The target is a TerB-C domain-containing protein from Oscillatoriales, possibly a single domain of it: MNDSANKFLLSMLLAIKELDSPLNAEENENLYIAGQQLSLDPTAWETDIEPTLMEIINNNPSLNTVFQNINSKLEKIDEIPQNLIPNTEEITALIPTEENQPLERPIPDIDMSDFQSNEITNAAIQIISSPEPSETVKKISKFDKLLNLISQKYSDNK

The starting design is a 70-residue minibinder: DEEEKLRRLLEFIEQFFFVFQKFFKRRMKRLEKSGDGDSPEDLVEETEATFERMLRRFLERLMRFMERLQ

Modelled complex:
């Protein structure tokens, strides 16, 4: 995954976190599909994965507004602080288990050997493939710190 | 126990077929729109390559999942 794709994924995760309302069932389903496609074949980013994610964003005006705002700020950052990206163990601890929630679809079985060398890509796969992406992402305190960092740009405060 | 293992296996397989169903639906839509912009032959080749990569990875995950069910 290249740097542009990583910023896209991170912008989307942060936008979902910032959104006041949860995503609807169709949106969660399409996130799940994109997450599974990303885990199965990341080389399909341009042909299948990004278009699926962009459809979700374009069809949700509130999400789109937040996404565009966050993405424009992330594009101004040369390096994303890796210490503000959760690892797979931190995310796994936040995902509901089958016993704790009724689910309309099977819980995805993401094998650690399917993960990429890129922590942002791995976080995105885990979160958007999870049963409750909004609930999971809102529990990630590292993303609160990242949002504060990108909001502290001097031009944004004026 | 045996009933639960079968249920988990079927749910795992169903999850994969759902993902592939959506993949092919998207590719069919692209084929319907490909009149002037994209070669249908190139789209078929790209679809086959992507499907093969996803299927191979899915089969690897299925084998590991079945080992865990043992």
């Amino acid at each position: 995954m290249n740097d542009s794709a990583n910023k896209f994924l991170l912008s989307m995760l942060l936008a979902i976190k910032e959104l006041d309302s949860p995503l609807n069932a169709e949106e969660n389903e399409n996130l799940y599909i994109a997450g599974q496609q990303l885990s199965l074949d990341p080389t399909a980013w341009e042909t299948d994965i990004e278009p699926t994610l962009m459809e979700i964003i374009n069809n949700n005006p509130s999400l789109n507004t937040v996404f565009q705002n966050i993405n424009s700020k992330l594009e101004k950052i040369d390096e994303i602080p890796q210490n503000l990206i959760p690892n797979t163990e931190e995310i796994t601890a936040l995902i509901p288990t089958e016993e704790n929630q009724p689910l309309e679809r099977p819980i995805p079985d993401i094998d650690m050997s399917d993960f990429q060398s890129n922590e942002i890509t791995n976080a995105a796969i885990q979160i958007i493939s999870s049963p409750e992406p909004s609930e999971t992402v809102k529990k990630i305190s590292k993303f609160d710190k990242l949002l504060n960092l990108i909001s502290q740009k001097y031009s944004d405060n004026k | 126990d045996e009933e639960e293992k079968l249920r988990r296996l079927l749910e795992f397989i169903e999850q994969f077929f759902f993902v592939f169903q959506k993949f092919f639906k998207r590719r069919m839509k692209r084929l319907e729109k490909s009149g002037d912009g994209d070669s249908p032959e190139d789209l078929v080749e790209e679809t086959e390559a992507t499907f093969e990569r996803m299927l191979r990875r899915f089969l690897e995950r299925l084998m590991r999942f079945m080992e865990r069910l043992q």

The site is mostly helical. The target presents a nonpolar surface at Tyr32, Ile33 and Leu40, with Gln36, Gln37 and Ser39 alongside and the acidic Glu29, Asp41, Asp48 and Glu55 around it. Helix 1 of the starting binder lies against target Tyr32, Ile33 and Asp48. Helix 2 covers target Leu40 and extends arginines toward Asp109, Asp111 and Asp114 of the target.

None of these binders has been made or assayed, so every structure and binding effect is a prediction. Each round introduces replacements into the baseline, which is the best design so far.

Round 1 is p.Phe23Ile + p.Arg57Lys. Binder Phe23 rests against target Asp48, while binder Arg57 hydrogen-bonds to the target's Ser39 backbone, covers its Leu40 and pairs with its Asp114. The variant is predicted to keep about the affinity of the baseline, and it is not adopted. Ile23 meets target Gln37, Lys57 keeps only target Leu40, and binder Lys22 gains a salt bridge to target Glu29. Gains and losses may roughly cancel.

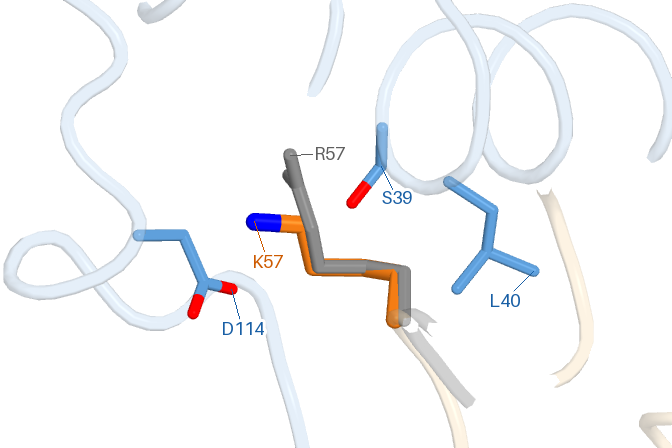
Close-up of p.Arg57Lys, with the old side chain gray, the new one orange, and target Ser39, Leu40 and Asp114 blue. Each close-up shows one of several predicted models, with close polar atoms joined by dashes; the discussion ignores those that don't recur across predictions.

Round 2, p.Lys22Ala + p.Glu46Val, changes residues that touch target Ile33 and Thr47, respectively. If these enter the binder, binding is expected to weaken. Ala22 still reaches target Ile33, but Val46 has no stable partner, and binder Arg26 loses its salt bridge to target Glu55. Either replacement could be responsible.

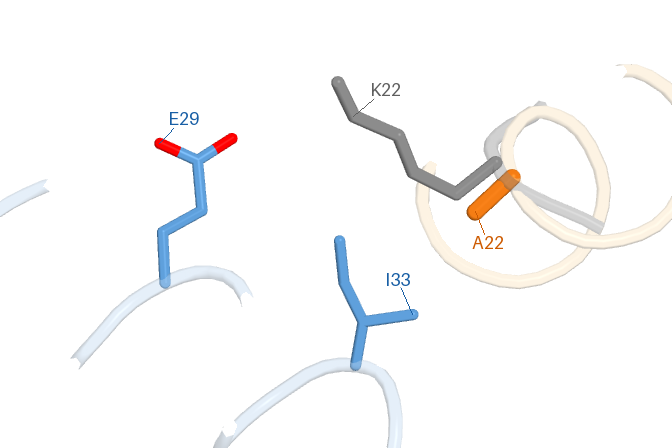
The p.Lys22Ala replacement beside target Glu29 and Ile33.

Round 3 is p.Glu11Phe + p.Arg57Asp + p.Arg64Glu. Binder Glu11 grazes target Pro106. Both arginines pair with target Asp114, and Arg64 also with target Asp111. What this set produces is much weaker predicted binding. The binder cannot be placed reliably, so its new contacts are unknown. Putting acids opposite the target's aspartates plausibly turns attraction into repulsion.

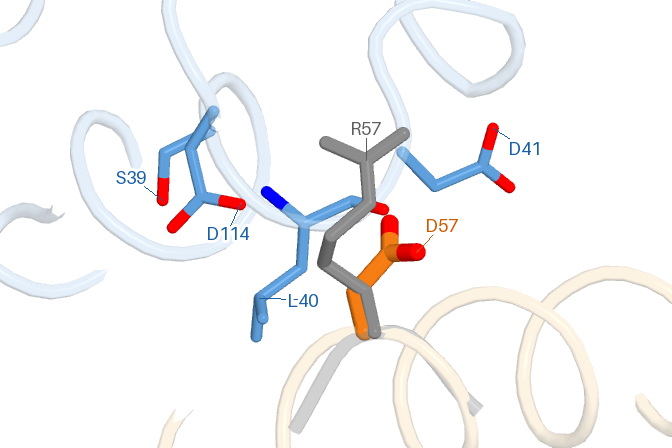
The p.Arg57Asp replacement, laid onto the baseline pose, with target Ser39, Leu40, Asp41 and Asp114.

Round 4 is p.Gln15Met + p.Phe18Trp + p.Arg53Tyr. Binder Gln15 lies against target Tyr32 and Pro106, Phe18 against target Glu29 and Ile33, and Arg53 bonds with target Asp41 and Thr43. When these replacements are introduced, the modelled complex is far weaker. No dependable pose emerges. Tryptophan may be too bulky here, and tyrosine cannot reproduce the arginine's salt bridge.

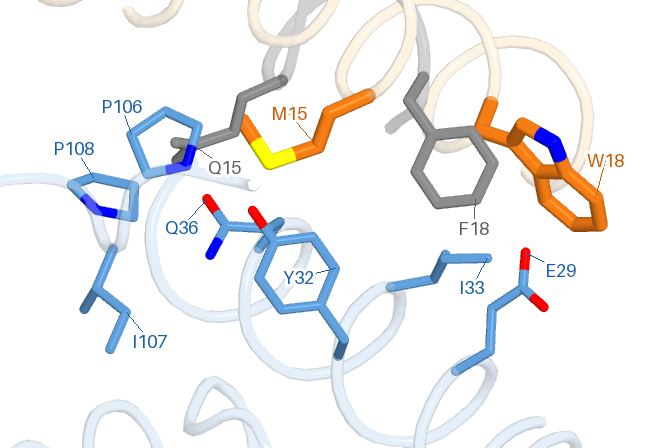
The p.Gln15Met + p.Phe18Trp pair near target Glu29, Tyr32, Ile33 and Pro106.

Round 5, p.Phe18His + p.Lys22Phe + p.Phe23Asn, alters the part of helix 1 that covers target Glu29, Ile33 and Asp48. The set falls far below the baseline in predicted binding. Phe22 lies against target Ile33 and Thr52, but His18 only brushes target Glu29, and Asn23 scarcely reaches target Gln37 and Asp48. Trading phenyl rings for smaller polar groups probably gives up useful packing.

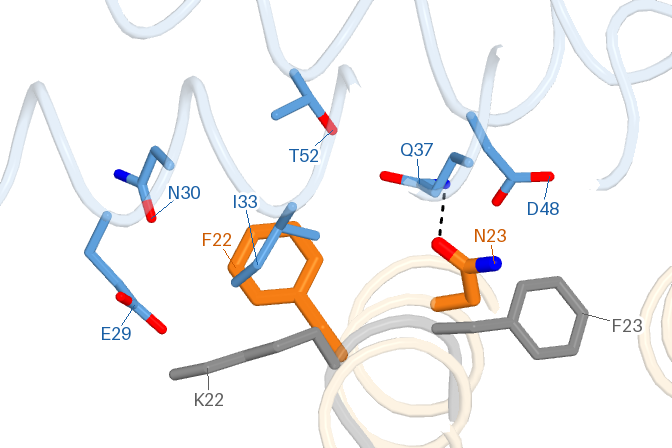
The p.Lys22Phe + p.Phe23Asn pair with target Ile33, Gln37, Asp48 and Thr52.

Round 6 is p.Arg64Tyr + p.Arg68Lys. Binder Arg64 forms salt bridges with target Asp111 and Asp114, and Arg68 with target Asp109. The pair reads as a predicted loss for binding. Tyr64 merely skims target Pro108, and Lys68 holds no lasting contact despite its positive charge. Losing the ion pairs with this acidic stretch is the likely cost.

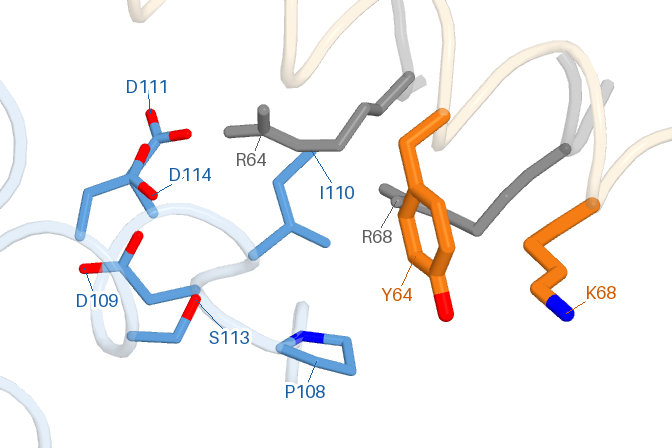
The p.Arg64Tyr + p.Arg68Lys pair near target Pro108, Asp109, Asp111 and Asp114.

Round 7 is p.Lys22Gly + p.Arg57Asn. Binder Lys22 leans on target Ile33, and Arg57 engages target Ser39, Leu40 and Asp114. The variant is predicted to lose affinity. The binder shifts, Gly22 hardly reaches target Ile33, and Asn57 hydrogen-bonds to the backbone of target Leu40. The lost positive charges may matter, as may glycine's tendency to loosen a helix.

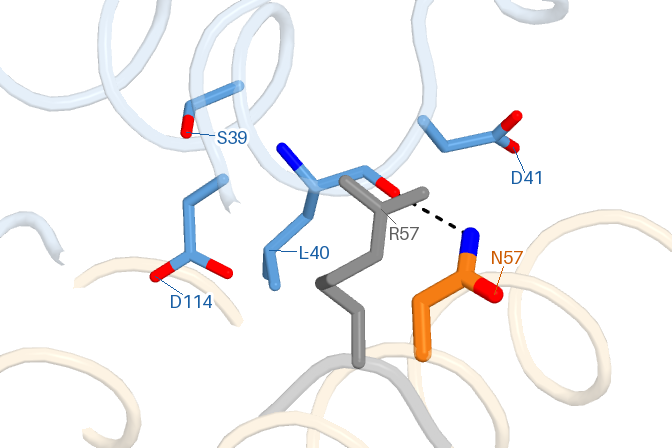
The p.Arg57Asn replacement with target Ser39, Leu40, Asp41 and Asp114.

Round 8 is p.Glu46Asn + p.Arg61Asn. Binder Glu46 touches target Thr47, while Arg61 hydrogen-bonds to the target's Gln36 and Ser39, covers its Leu40 and pairs with its Asp114. If both asparagines go in, binding is expected to weaken. Asn46 only grazes target Thr47, and Asn61 target Leu40 and Ile110. Shorter reach probably explains the thinner contacts, but which replacement costs affinity is unresolved.

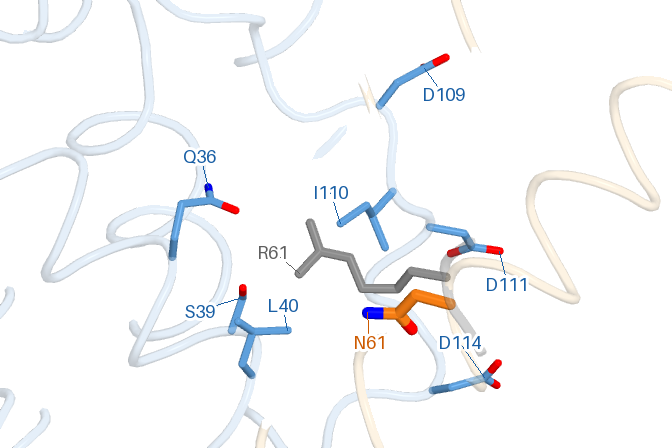
The p.Arg61Asn replacement among target Gln36, Ser39, Leu40, Ile110 and Asp114.

Round 9 is p.Glu11Ala + p.Val19Ala + p.Glu46Pro. Binder Glu11 brushes target Pro106, Val19 sits against target Gln36, and Glu46 against target Thr47. What results is far weaker computed binding. There is no trustworthy pose to inspect. Proline is likely to disturb helix 2, and alanine offers less packing surface than valine.

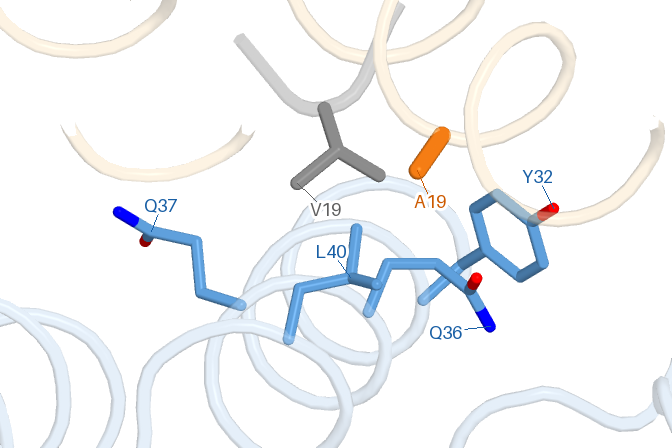
The p.Val19Ala replacement facing target Tyr32, Gln36, Gln37 and Leu40.

Round 10 is p.Gln15Ile + p.Glu46Asn. Binder Gln15 contacts target Tyr32 and Pro106, and Glu46 target Thr47. With these introduced, the modelled complex is weaker. Ile15 keeps the same neighbours, whereas Asn46 has no persistent contact. This casts suspicion on p.Glu46Asn, shared with round 8, perhaps because asparagine suits a helix less well than glutamate.

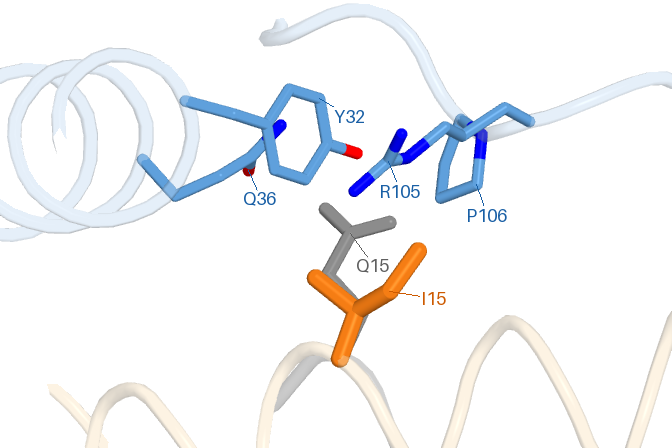
The p.Gln15Ile replacement, with the old binder laid onto the new pose, near target Tyr32, Gln36, Arg105 and Pro106.

Round 11 is p.Phe18Arg + p.Arg53Glu + p.Arg68Tyr. Binder Phe18 covers target Glu29 and Ile33, while Arg53 and Arg68 pair with target Asp41 and Asp109, respectively. Against the baseline, this set is predicted to bind far more weakly. Its placement is uncertain. Glu53 could repel target Asp41, and a charged Arg18 may be a poor partner for target Ile33.

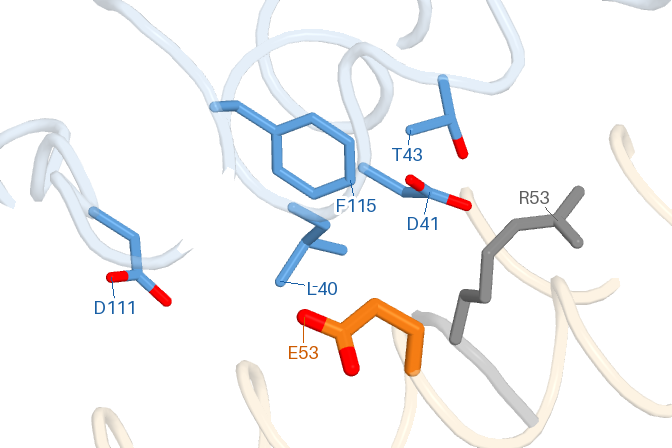
The p.Arg53Glu replacement near target Leu40, Asp41 and Thr43.

Round 12 is p.Val19Ala + p.Arg57Gln + p.Arg68Trp. Binder Val19 meets target Gln36, and the arginines pair with target Asp114 and Asp109, respectively. Taken together, these are a large predicted loss for binding. No reliable arrangement is found. Reduced packing on helix 1 and reduced positive charge on helix 2 may both contribute.

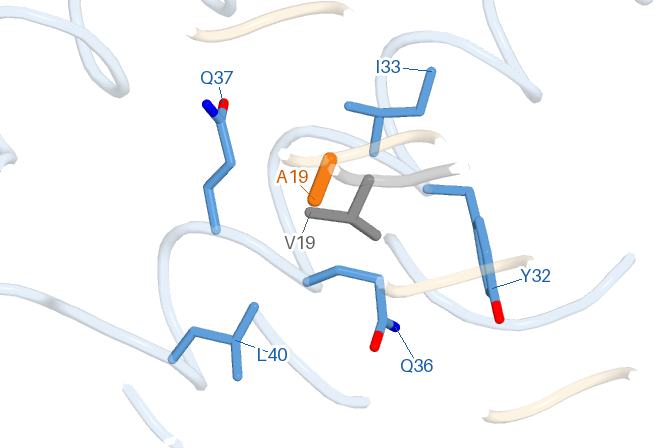
The p.Val19Ala replacement with target Tyr32, Ile33, Gln36, Gln37 and Leu40.

Round 13 is p.Arg26Lys + p.Arg57Lys. Binder Arg26 lies against the target's Asp48 and Pro51, hydrogen-bonds to its Thr52 and pairs with its Glu55. Binder Arg57 engages target Ser39, Leu40 and Asp114. The variant is predicted to gain affinity and becomes the baseline. Lys26 only skims target Thr52 and Glu55, while Lys57 retains target Leu40 and Asp114. Elsewhere, binder Lys22 pairs with target Glu29, and binder Arg30 hydrogen-bonds to the backbone of target Thr47. Lysine preserves the charge and may let neighbours settle differently, but the contacts do not clearly explain the gain.

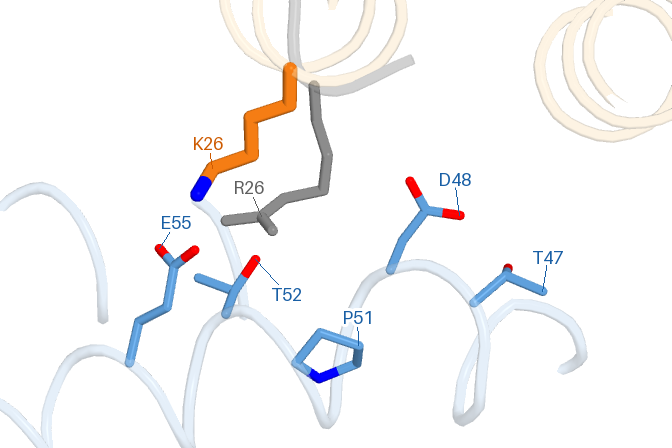
The p.Arg26Lys replacement beside target Asp48, Pro51, Thr52 and Glu55.

Round 14 is p.Gln15Glu + p.Arg27Leu + p.Lys57Arg. In this baseline, binder Gln15 grazes target Tyr32, Arg27 bonds with target Thr47 and Asp48, and Lys57 contacts target Leu40 and Asp114. If this set is introduced, binding is expected to weaken sharply. Glu15 lies against target Pro106 and Pro108, Leu27 finds no stable partner, and Arg57 keeps only target Leu40. The salt bridges lost at binder positions 27 and 57 are a plausible cause.

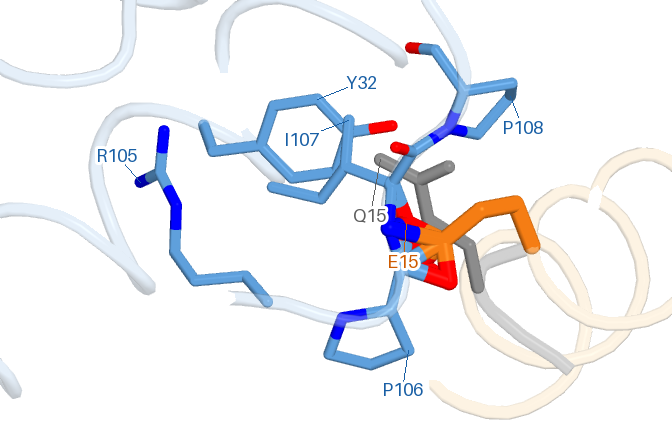
The p.Gln15Glu replacement near target Tyr32, Arg105, Pro106 and Pro108.

Round 15 is p.Glu11Arg + p.Phe16Asp + p.Arg30His. Binder Glu11 has no regular partner, Phe16 rests on target Leu40, and Arg30 hydrogen-bonds to the backbone of target Thr47. What these produce is weaker predicted binding. Arg11 and Asp16 only brush target Glu104 and Gln36, respectively, and His30 loses the hydrogen bond. Aspartate is probably a poor substitute for a ring lying against leucine.

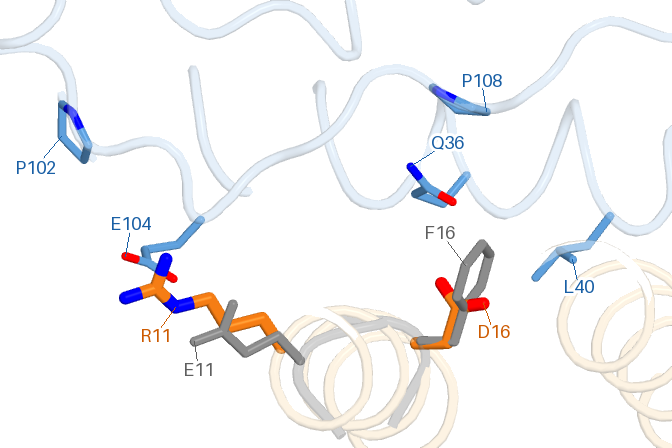
The p.Glu11Arg + p.Phe16Asp pair with target Gln36, Leu40 and Glu104.

Round 16 is p.Arg8Phe + p.Phe18Asn + p.Arg61Asn. Binder Arg8 makes no lasting contact, Phe18 covers target Glu29, Tyr32 and Ile33, and Arg61 hydrogen-bonds to target Ser39. When these go in, the modelled complex is much weaker. Neither Phe8 nor Asn18 holds on to the target, and Asn61 moves against target Ile107. Removal of the ring at binder position 18 is a likely contributor, consistent with round 11.

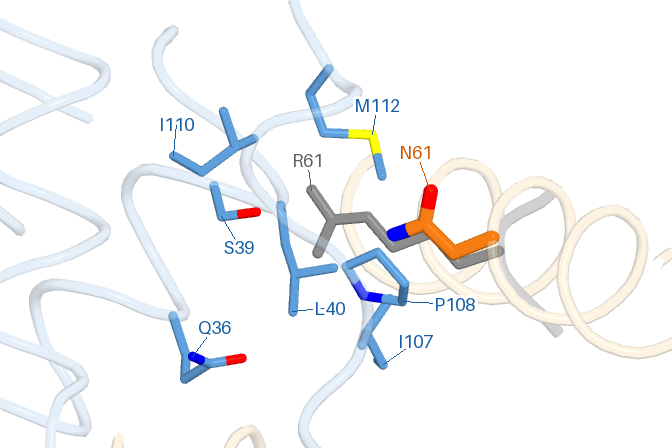
The p.Arg61Asn replacement near target Gln36, Ser39, Leu40 and Ile107.

Round 17 is p.Phe18Tyr + p.Val19Ile. Binder Phe18 lies across target Glu29, Tyr32 and Ile33, and Val19 touches target Gln36. The pair outperforms the baseline in predicted binding and is carried forward. Tyr18 stays against target Glu29 and Ile33 and adds a hydrogen bond to that glutamate, which binder Lys22 releases. Ile19 spans target Tyr32, Ile33 and Gln36. An added hydroxyl and an added methyl group seem to extend an existing fit, though their shares cannot be separated.

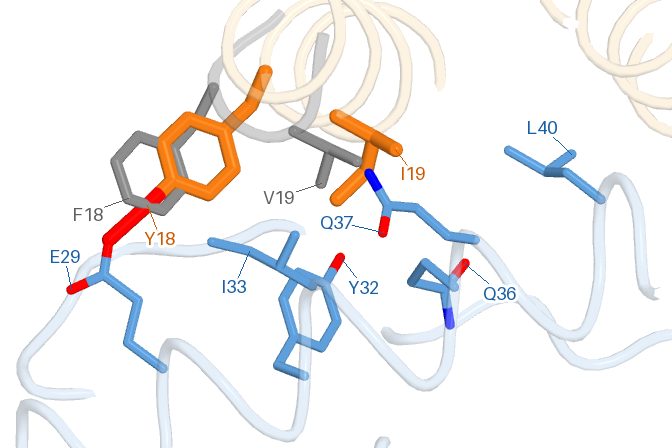
The p.Phe18Tyr + p.Val19Ile pair facing target Glu29, Tyr32, Ile33 and Gln36.

Round 18 is p.Gln15Asp + p.Thr50Ile + p.Arg61Asn. Binder Gln15 now hydrogen-bonds to target Tyr32 and touches target Pro106, Thr50 grazes target Asp41 and Ala44, and Arg61 hydrogen-bonds to target Ser39. The set amounts to a predicted gain for binding and becomes the baseline. In a shifted pose, Asp15 keeps the hydrogen bond and forms a salt bridge with target Arg105. Ile50 settles against target Ala44, Asn61 only brushes target Leu40, and binder Arg30 pairs with target Asp48. The new ion pairs and nonpolar packing may outweigh the lost Arg61 contacts, since p.Arg61Asn also appears in the variants of rounds 8 and 16.

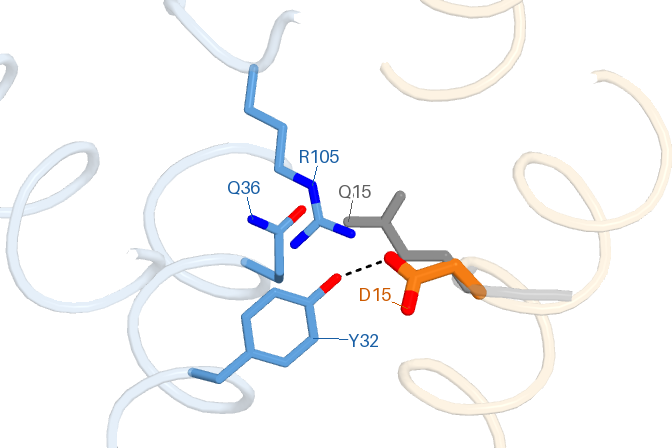
The p.Gln15Asp replacement, with the old binder laid onto the new pose, beside target Tyr32, Gln36 and Arg105.

The best design overall carries p.Gln15Asp + p.Phe18Tyr + p.Val19Ile + p.Arg26Lys + p.Thr50Ile + p.Arg57Lys + p.Arg61Asn. It is predicted to bind far better than the start, with a confidently modelled interface. Its sequence is: DEEEKLRRLLEFIEDFFYIFQKFFKKRMKRLEKSGDGDSPEDLVEETEAIFERMLRKFLENLMRFMERLQ

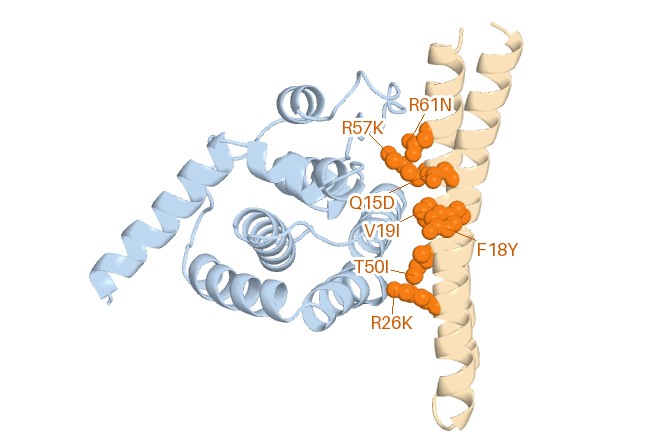
The whole final complex, with the target pale blue, the binder pale orange and side chains that differ from the start as orange spheres.

The predictions favor a close-fitting nonpolar centre bordered by complementary charges. On binder helix 1, that means Tyr18 against target Glu29 and Ile33, Ile19 across target Tyr32, Ile33 and Gln36, and Lys22 resting on target Ile33. Binder Phe16, Met54 and Lys57 surround target Leu40, and binder Ile50 covers target Ala44.

Around this centre, the favored charges are mostly positive: binder Lys26 reaches target Thr52 and Glu55 in the final model, binder Arg27 and Arg30 pair with target Asp48, and binder Arg53 holds target Asp41 and Thr43. The exception is binder Asp15, opposite target Arg105. Binder Glu46, against target Thr47, is worth keeping, since every set that replaces it lowers predicted binding, whereas binder Arg61 can be given up in some combinations.

The predictions argue against acids at binder positions 16, 53 and 57, alanine at 19, departures from phenylalanine or tyrosine at 18, and glycine or proline within the helices. Every round combines replacements, so these preferences are inferences from sets and remain untested one position at a time.